Scientist: The target is holo-[acyl-carrier-protein] synthase from Streptococcus pyogenes: MIVGHGIDLQEISAIEKVYQRNPRFAQKILTEQELAIFESFPYKRRLSYLAGRWSGKEAFAKAIGTGIGRLTFQDIEILNDVRGCPILTKSPFKGNSFISISHSGNYVQASVILEDKK

The starting antibody Fv is: VH: QVQLVQSGAEVKKPGASVKVSCKASGYTFTDGGIHWVRQAPGQGLEWMGRIFPGSALTKYAPRLQDRVTMTRDTSTSTVYMELSSLRSEDTAVYYCARVEMDEITQVLSIAYWGQGTTVTVSS VL: DVVMTQSPLSLPVTLGQPASISCKSSQSLQLKKGIYLLNWFQQRPGQSPRRLIYKASTRASGVPDRFSGSGSGTDFTLKISRVEAEDVGVYYCMQDLYFPYTFGQGTRLEIK

The predicted pose of the binder on its target:
């Protein structure tokens, strides 16, 4: 049974402004595994990656809605599976989680669906 | 072609410091972490820490965190590892190493190693 | 710290015969489904380490296909299908999932 759905839309240029004012922003949003990946990209890809992960974590927070207590960006991790698709690898939700991240121009959008285990 | 070229051998007394350099070439220096690993004579490998050359962010092994400092100079594409308050057990070969990313899975792994720098600590 | 235990520590092998090295971790090395952060390095006499295998089973570029890695969870194996003279050296497993990153003790491969 689907118990949550969240979406989030982020403007990459707005993320860039926040990052340029405070580069430690990436450490606040990204887990250690995500940060290592971020630091391995050229600058433009770094910003797109950061925006995507921020959007994904915001979408997760919207999907969870009601109940896991205080949620920080460090409680949520989004990595790639063997096919290169984003998956939630760390979260406080115990059921099944599904995520999609899409980029178009200056925008990135994430969608998260949460499903109870049977 | 990725290369990591380290500074030459050092002989130090207990209580001194050593600073080993690692010059990177063949890739964009700010793209990817540089790790430091040491090997005492006849012993295995010990991870010391890593630096992200883009941001200068570091993470150190807890056993060494009070004595190790890692820095970089982007203008020369060089990372540095400094170890202070040297003891005889710090005698080792010190390696820098670069991670490489698998583009599909985005998994990172140590892929390229410097030639090593021998540091000898003796009274 | 995650303890990495290799066996055997000394491995004499007849030229042309297979070799197998075990590596066990004190914790699961699963990053995500199907991906384990377990690496194998070869160190020939007098040389720097060289990456052989990453993600437990993925052969690094330039590594001969006689080398293969397998395993999951806490139990991993490096195999050499036919040992050649150039394979002499010390082999290390390493985990890079938990800080601090840790290595096995090493396995010294020698030709009988």
């Amino acid at each position: 049974m689907i118990v949550g759905h969240g979406i989030d839309l982020q403007e990459i240029s707005a993320i860039e402004k926040v990052y340029q004012r405070n580069p430690r922003f990436a450490q606040k949003i990204l887990t250690e595994q995500e940060l290592a990946i971020f630091e391995s990209f050229p600058y433009k890809r770094r910003l797109s990656y950061l925006a995507g992960r921020w959007s994904g974590k915001e979408a997760f927070a919207k999907a969870i809605g009601t109940g896991i207590g205080r949620l920080t960006f460090q409680d949520i991790e989004i990595l790639n599976d063997v096919r290169g698709c984003p998956i939630l690898t760390k979260s406080p939700f115990k059921g099944n989680s599904f995520i999609s991240i899409s980029h178009s121009g200056n925008y990135v959008q994430a969608s998260v669906i949460l499903e109870d285990k049977k | 072609q990725v290369q990591l070229v380290q500074s030459g051998a050092e002989v130090k007394k207990p209580g001194a410091s050593v600073k080993v350099s690692c010059k990177a070439s063949g890739y964009t220096f700010t793209d990817g972490g540089i790790h430091w690993v040491r090997q005492a004579p006849g012993q295995g490998l010990e991870w010391m820490g890593r630096i992200f050359p883009g941001s200068a962010l570091t993470k150190y092994a807890p056993r060494l965190q009070d004595r190790v400092t890692m820095t970089r100079d982007t203008s020369t594409s060089t990372v540095y590892m400094e170890l202070s308050s040297l003891r005889s057990e710090d005698t080792a070969v010190y390696y820098c190493a670069r991670v490489e990313m698998d583009e599909i899975t985005q998994v990172l792994s140590i892929a390229y190693w410097g030639q090593g720098t021998t540091v000898t600590v003796s009274s | 710290d995650v303890v990495m235990t290799q066996s055997p520590l000394s491995l004499p092998v007849t030229l042309g015969q297979p070799a197998s090295i075990s590596c066990k971790s004190s914790q699961s090395l699963q990053l995500k489904k199907g991906i384990y952060l377990l690496n194998w390095f070869q160190q020939r006499p007098g040389q720097s380490p060289r990456r052989l295998i990453y993600k437990a089973s993925t052969r690094a570029s330039g590594v001969p296909d006689r080398f293969s890695g397998s395993g999951s969870g806490t139990d991993f194996t490096l195999k050499i299908s036919r040992v050649e003279a150039e394979d002499v050296g010390v082999y290390y497993c390493m985990q890079d999932l938990y800080f601090p990153y840790t290595f096995g003790q090493g396995t010294r491969l020698e030709i009988k």

Where do they meet?

Colleague: Mainly along the target's helical face and adjoining loop from E32 to R46, and its strands and loop from L79 to T89. Numbering is sequential along each chain; binder residues carry VH or VL, and unlabelled residues are the target's. All structures and outcomes here are computed predictions, not measurements.

Scientist: VL L97 only grazes Q33. Tell me whether VL L97H leaves binding better or worse.

Colleague: Neither; predicted binding is about equal, so the starting design stays. Histidine also just brushes Q33, suggesting this side chain contributes little.

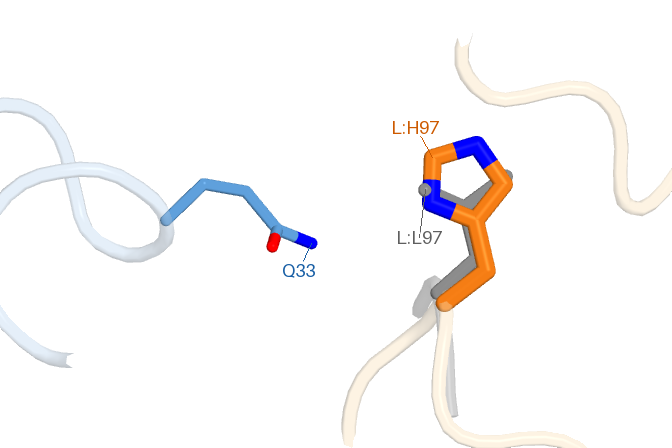
VL L97H beside Q33, with the old side chain gray, the new one orange and target residues blue. Each close-up shows one of several predicted models, with close polar atoms joined by dashes; the discussion ignores those that don't recur across predictions.

Scientist: VH D31 forms a salt bridge with R46. Does VH D31K leave affinity intact?

Colleague: Predicted affinity actually rises slightly, making this the best design so far. Lysine gives up the bridge and rests against P42, while VH R50 gains a hydrogen bond to Q27. Other contacts are lost, so the cause is unclear.

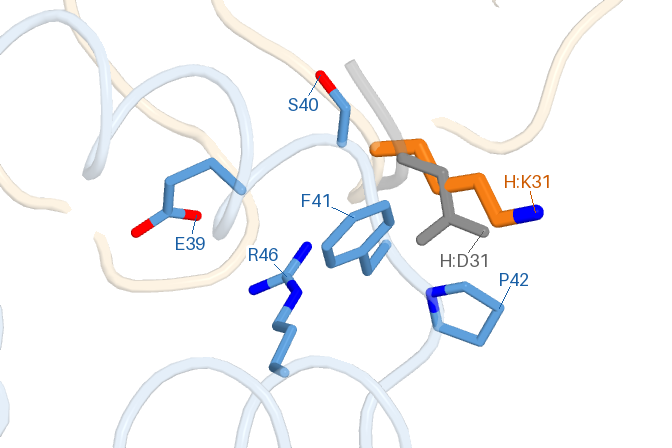
VH D31K with E39, S40, F41, P42 and R46.

Scientist: VH K31 touches P42, VH R50 bonds to Q27 and E32, and VH F52 lies against L35, A36 and E39. Does VH K31L+R50Y+F52Y bind less well?

Colleague: Yes, far less well in the prediction. Leucine covers S40 through P42, and VH Y52 keeps the old ring's partners. VH Y50 hydrogen-bonds to E32 but cannot form arginine's salt bridge, a plausible cost, though the mutations aren't separated.

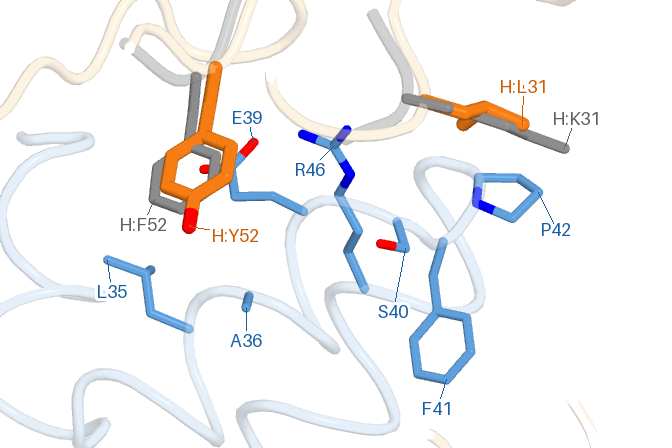
VH K31L+F52Y with L35, A36, E39, S40, F41 and P42.

Scientist: VH Q106 touches I37 and hydrogen-bonds to N80; VL L37 skims Q33. Does VH Q106F + VL L37T improve complementarity?

Colleague: No, modelled binding worsens sharply. Phenylalanine meets I37, F41 and N80 without the hydrogen bond, and threonine has no stable contact. The ring may be too bulky, or the VL leucine may support its loop.

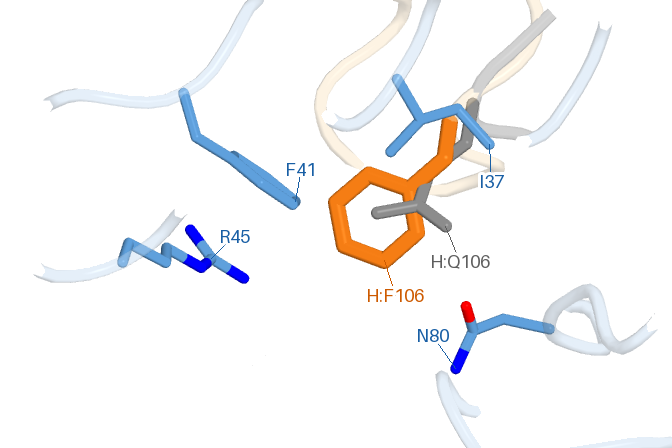
VH Q106F with I37, F41, R45 and N80.

Scientist: VH G32 makes a backbone-to-backbone hydrogen bond with E39, and VH R50 holds Q27 and E32. Is binding better or worse with VH G32Q+R50Q?

Colleague: It is predicted to be far worse, with no reliable placement on the target. Adding a side chain at the glycine may disturb that close approach, while losing arginine removes a charge pair.

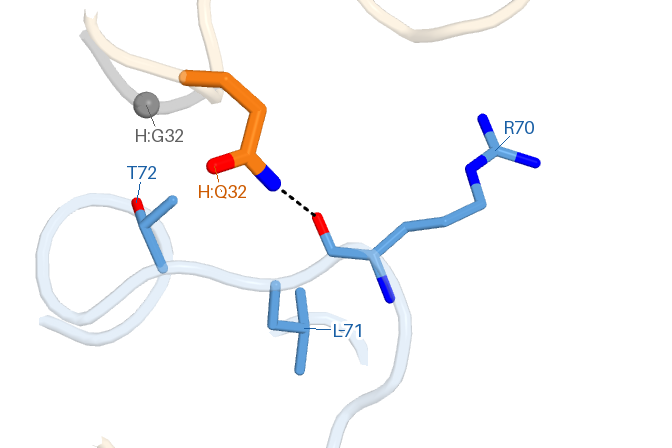
VH G32Q near R70, L71 and T72, with the old binder overlaid on the new pose.

Scientist: From those same contacts, does VH G32S+R50Q leave affinity intact?

Colleague: No, expected affinity drops steeply, and the pose is again uncertain. Even small serine doesn't rescue it, but both rounds share VH R50Q, so glycine's own importance remains open.

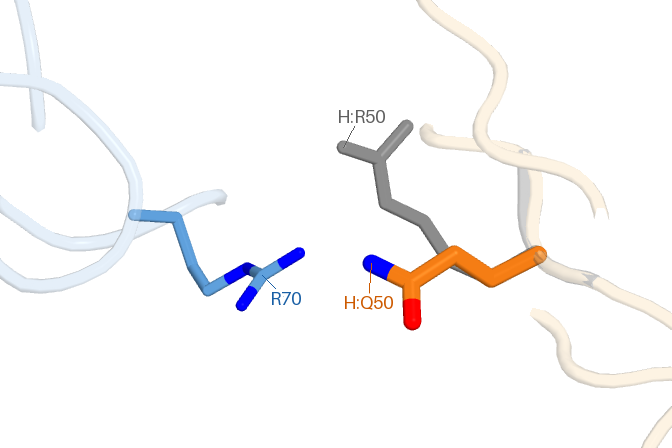
VH R50Q near R70, with the old binder overlaid on the new pose.

Scientist: The VH T30 backbone bonds to R46, and VL F99 leans on E32. Does VH T30Y + VL F99N bind less well?

Colleague: Yes, computed binding is much weaker. Tyrosine keeps the backbone bond, but asparagine finds no lasting contact. Lost packing against E32 may be responsible.

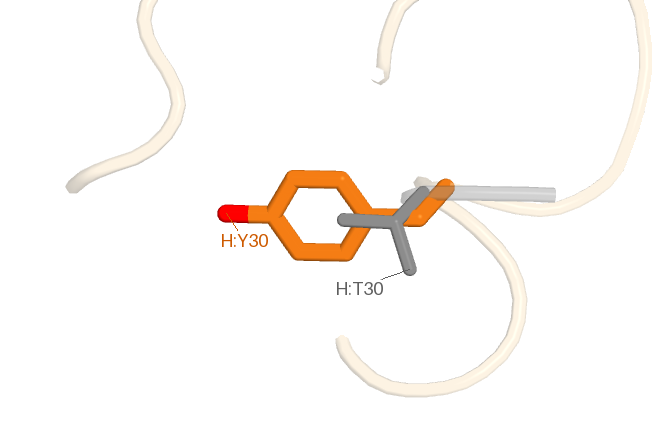
VH T30Y, with no target residue near enough to draw.

Scientist: VH M101 touches I37 and S40; VL L31 touches Q33 and L79. Does VH M101K + VL L31S improve the fit?

Colleague: No, predicted binding worsens greatly. Lysine hydrogen-bonds to S40 and serine to Q33, but they let go of I37 and L79. Polar bonds seem poor compensation for that hydrophobic packing.

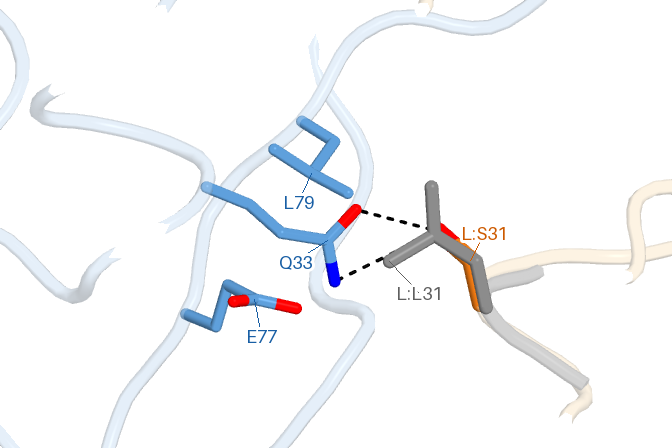
VL L31S with Q33, E77 and L79.

Scientist: VH R50 holds Q27 and E32, VH L57 touches P23 and R24, and VL K32 bonds to the N80 backbone. Tell me whether VH R50Y+L57N + VL K32N binds better or worse.

Colleague: Worse, by prediction. The pose shifts, and tyrosine has no consistent partner. VH N57 bonds to E39, while VL N32 keeps the N80 bond and touches I87 and T89. Losing arginine's salt bridge and the VH backbone bonds to E39 and R46 probably outweighs those gains.

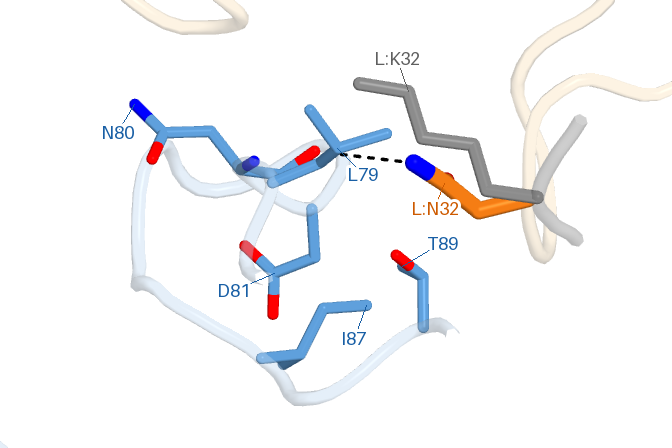
VL K32N with L79, N80, D81, I87 and T89.

Scientist: VH F52 covers L35, A36 and E39, and VH M101 meets I37 and S40. Does affinity hold with VH F52K+M101N?

Colleague: No, modelled affinity falls a long way, and no trustworthy pose emerges. Making both residues polar plausibly removes their grip on the helix.

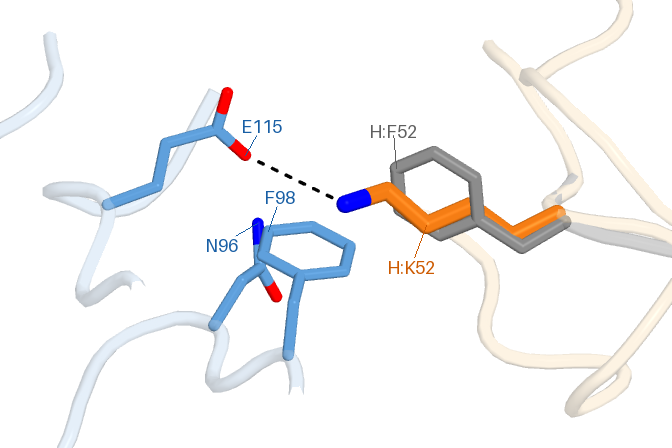
VH F52K near N96, F98 and E115, with the old binder overlaid on the new pose.

Scientist: VH K31 touches P42, VH M101 touches I37 and S40, and VL K32 bonds to N80. Does VH K31D+M101I + VL K32A bind less well?

Colleague: No, it is predicted to bind better and becomes the best design so far. Aspartate restores the R46 bridge, isoleucine sits against F41, and alanine grazes I87 and T89. VH E103 regains a salt bridge with R45, and VH I104 a backbone bond to N80. The CDR-H3 loop may sit better, though no single mutation can take the credit.

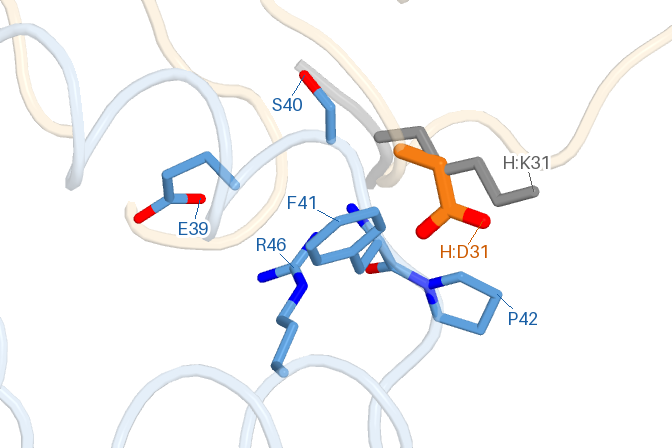
VH K31D with E39, S40, F41, P42 and R46.

Scientist: VH Q106 touches I37 and hydrogen-bonds to N80, while VL D96 now hardly reaches Q33. Does VH Q106L + VL D96S improve complementarity?

Colleague: Yes, computed binding improves, and both mutations carry forward. Leucine nestles against I37, F41 and N80; serine only brushes Q33. Phenylalanine reaches the same residues, so leucine's smaller size may suit this largely hydrophobic patch, but each comes with a different VL mutation.

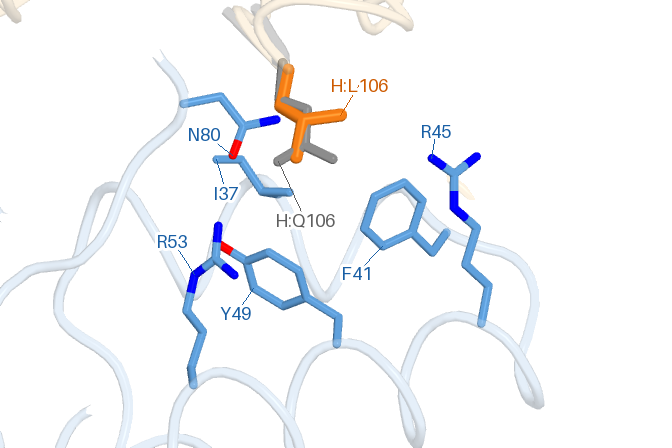
VH Q106L with I37, F41, R45, Y49, R53 and N80.

Scientist: VH D31 touches F41 and pairs with R46, and VL F99 rests on E32. Does VH D31E + VL F99L leave binding better or worse?

Colleague: Neither; expected binding is about equal, so the pair isn't kept. Glutamate touches F41 and P42 without the bridge, again suggesting that bridge is dispensable. Leucine, unlike asparagine, preserves the packing against E32.

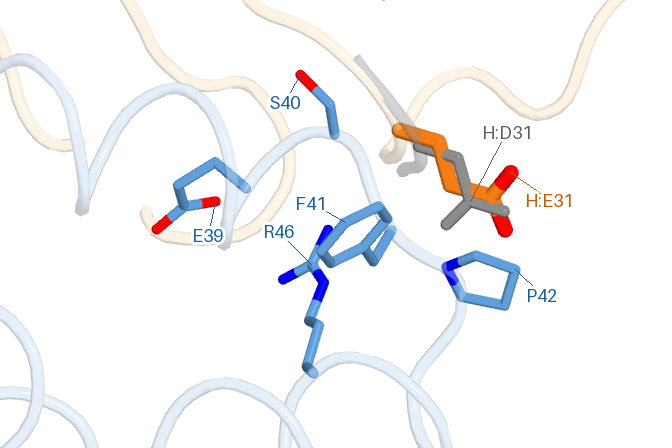
VH D31E with E39, S40, F41, P42 and R46.

Scientist: VH T105 touches V82, and VH L108 sits against A36 and I37. Does VH T105E+L108M leave affinity intact?

Colleague: No, predicted affinity drops heavily. Glutamate still touches V82, methionine trades I37 for S40, and VH I104 loses its bond to N80. Either longer side chain could unsettle CDR-H3.

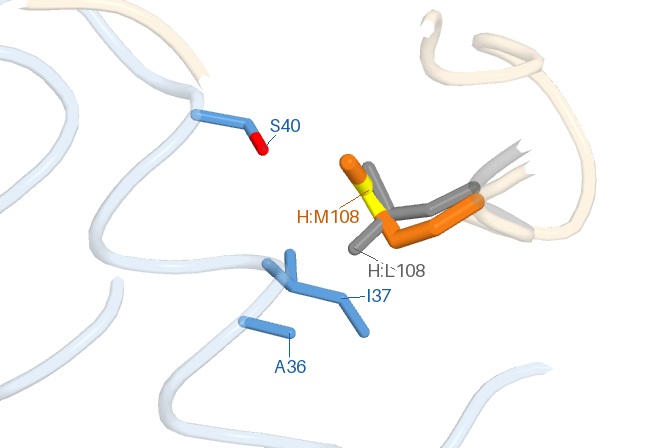
VH L108M with A36, I37 and S40.

Scientist: Which design is best overall?

Colleague: The one carrying VH M101I+Q106L + VL K32A+D96S, predicted to bind far better than the start, with a confidently modelled interface: VH: QVQLVQSGAEVKKPGASVKVSCKASGYTFTDGGIHWVRQAPGQGLEWMGRIFPGSALTKYAPRLQDRVTMTRDTSTSTVYMELSSLRSEDTAVYYCARVEIDEITLVLSIAYWGQGTTVTVSS VL: DVVMTQSPLSLPVTLGQPASISCKSSQSLQLAKGIYLLNWFQQRPGQSPRRLIYKASTRASGVPDRFSGSGSGTDFTLKISRVEAEDVGVYYCMQSLYFPYTFGQGTRLEIK

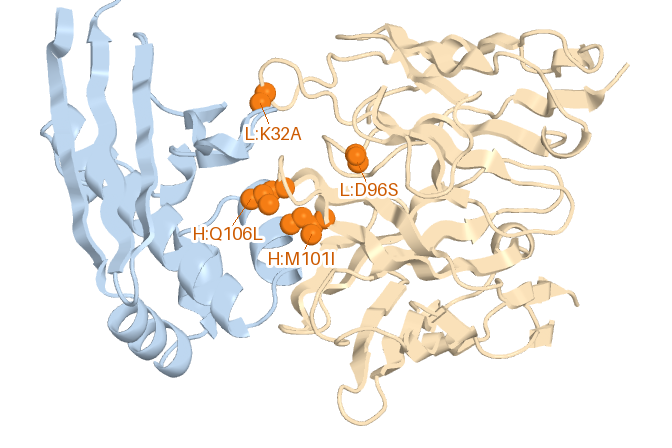
The final complex, with the target pale blue, the binder pale orange and side chains that differ from the start as orange spheres.

Scientist: What does this target want from a binder?

Colleague: The predictions favor hydrophobic cover over L35, A36, I37 and F41, from aromatic VH F52 and aliphatic VH I101, VH L106 and VH L108. They also favor leucine at VL 31 against L79, and phenylalanine or leucine at VL 99.

Around that core, they favor VH R50 paired with E32, VH E103 with R45, and backbone bonds from VH T30, VH G32 and VH I104 to R46, E39 and N80 respectively. VH 31 accepts either charge, and VL 32 and VL 96 can be small.

They disfavor replacing VH R50, making the hydrophobic positions polar, and possibly enlarging VH G32, VH T105 or VH L106 or lengthening VH L108. Those warnings all come from combined mutations, so each position's share is an inference.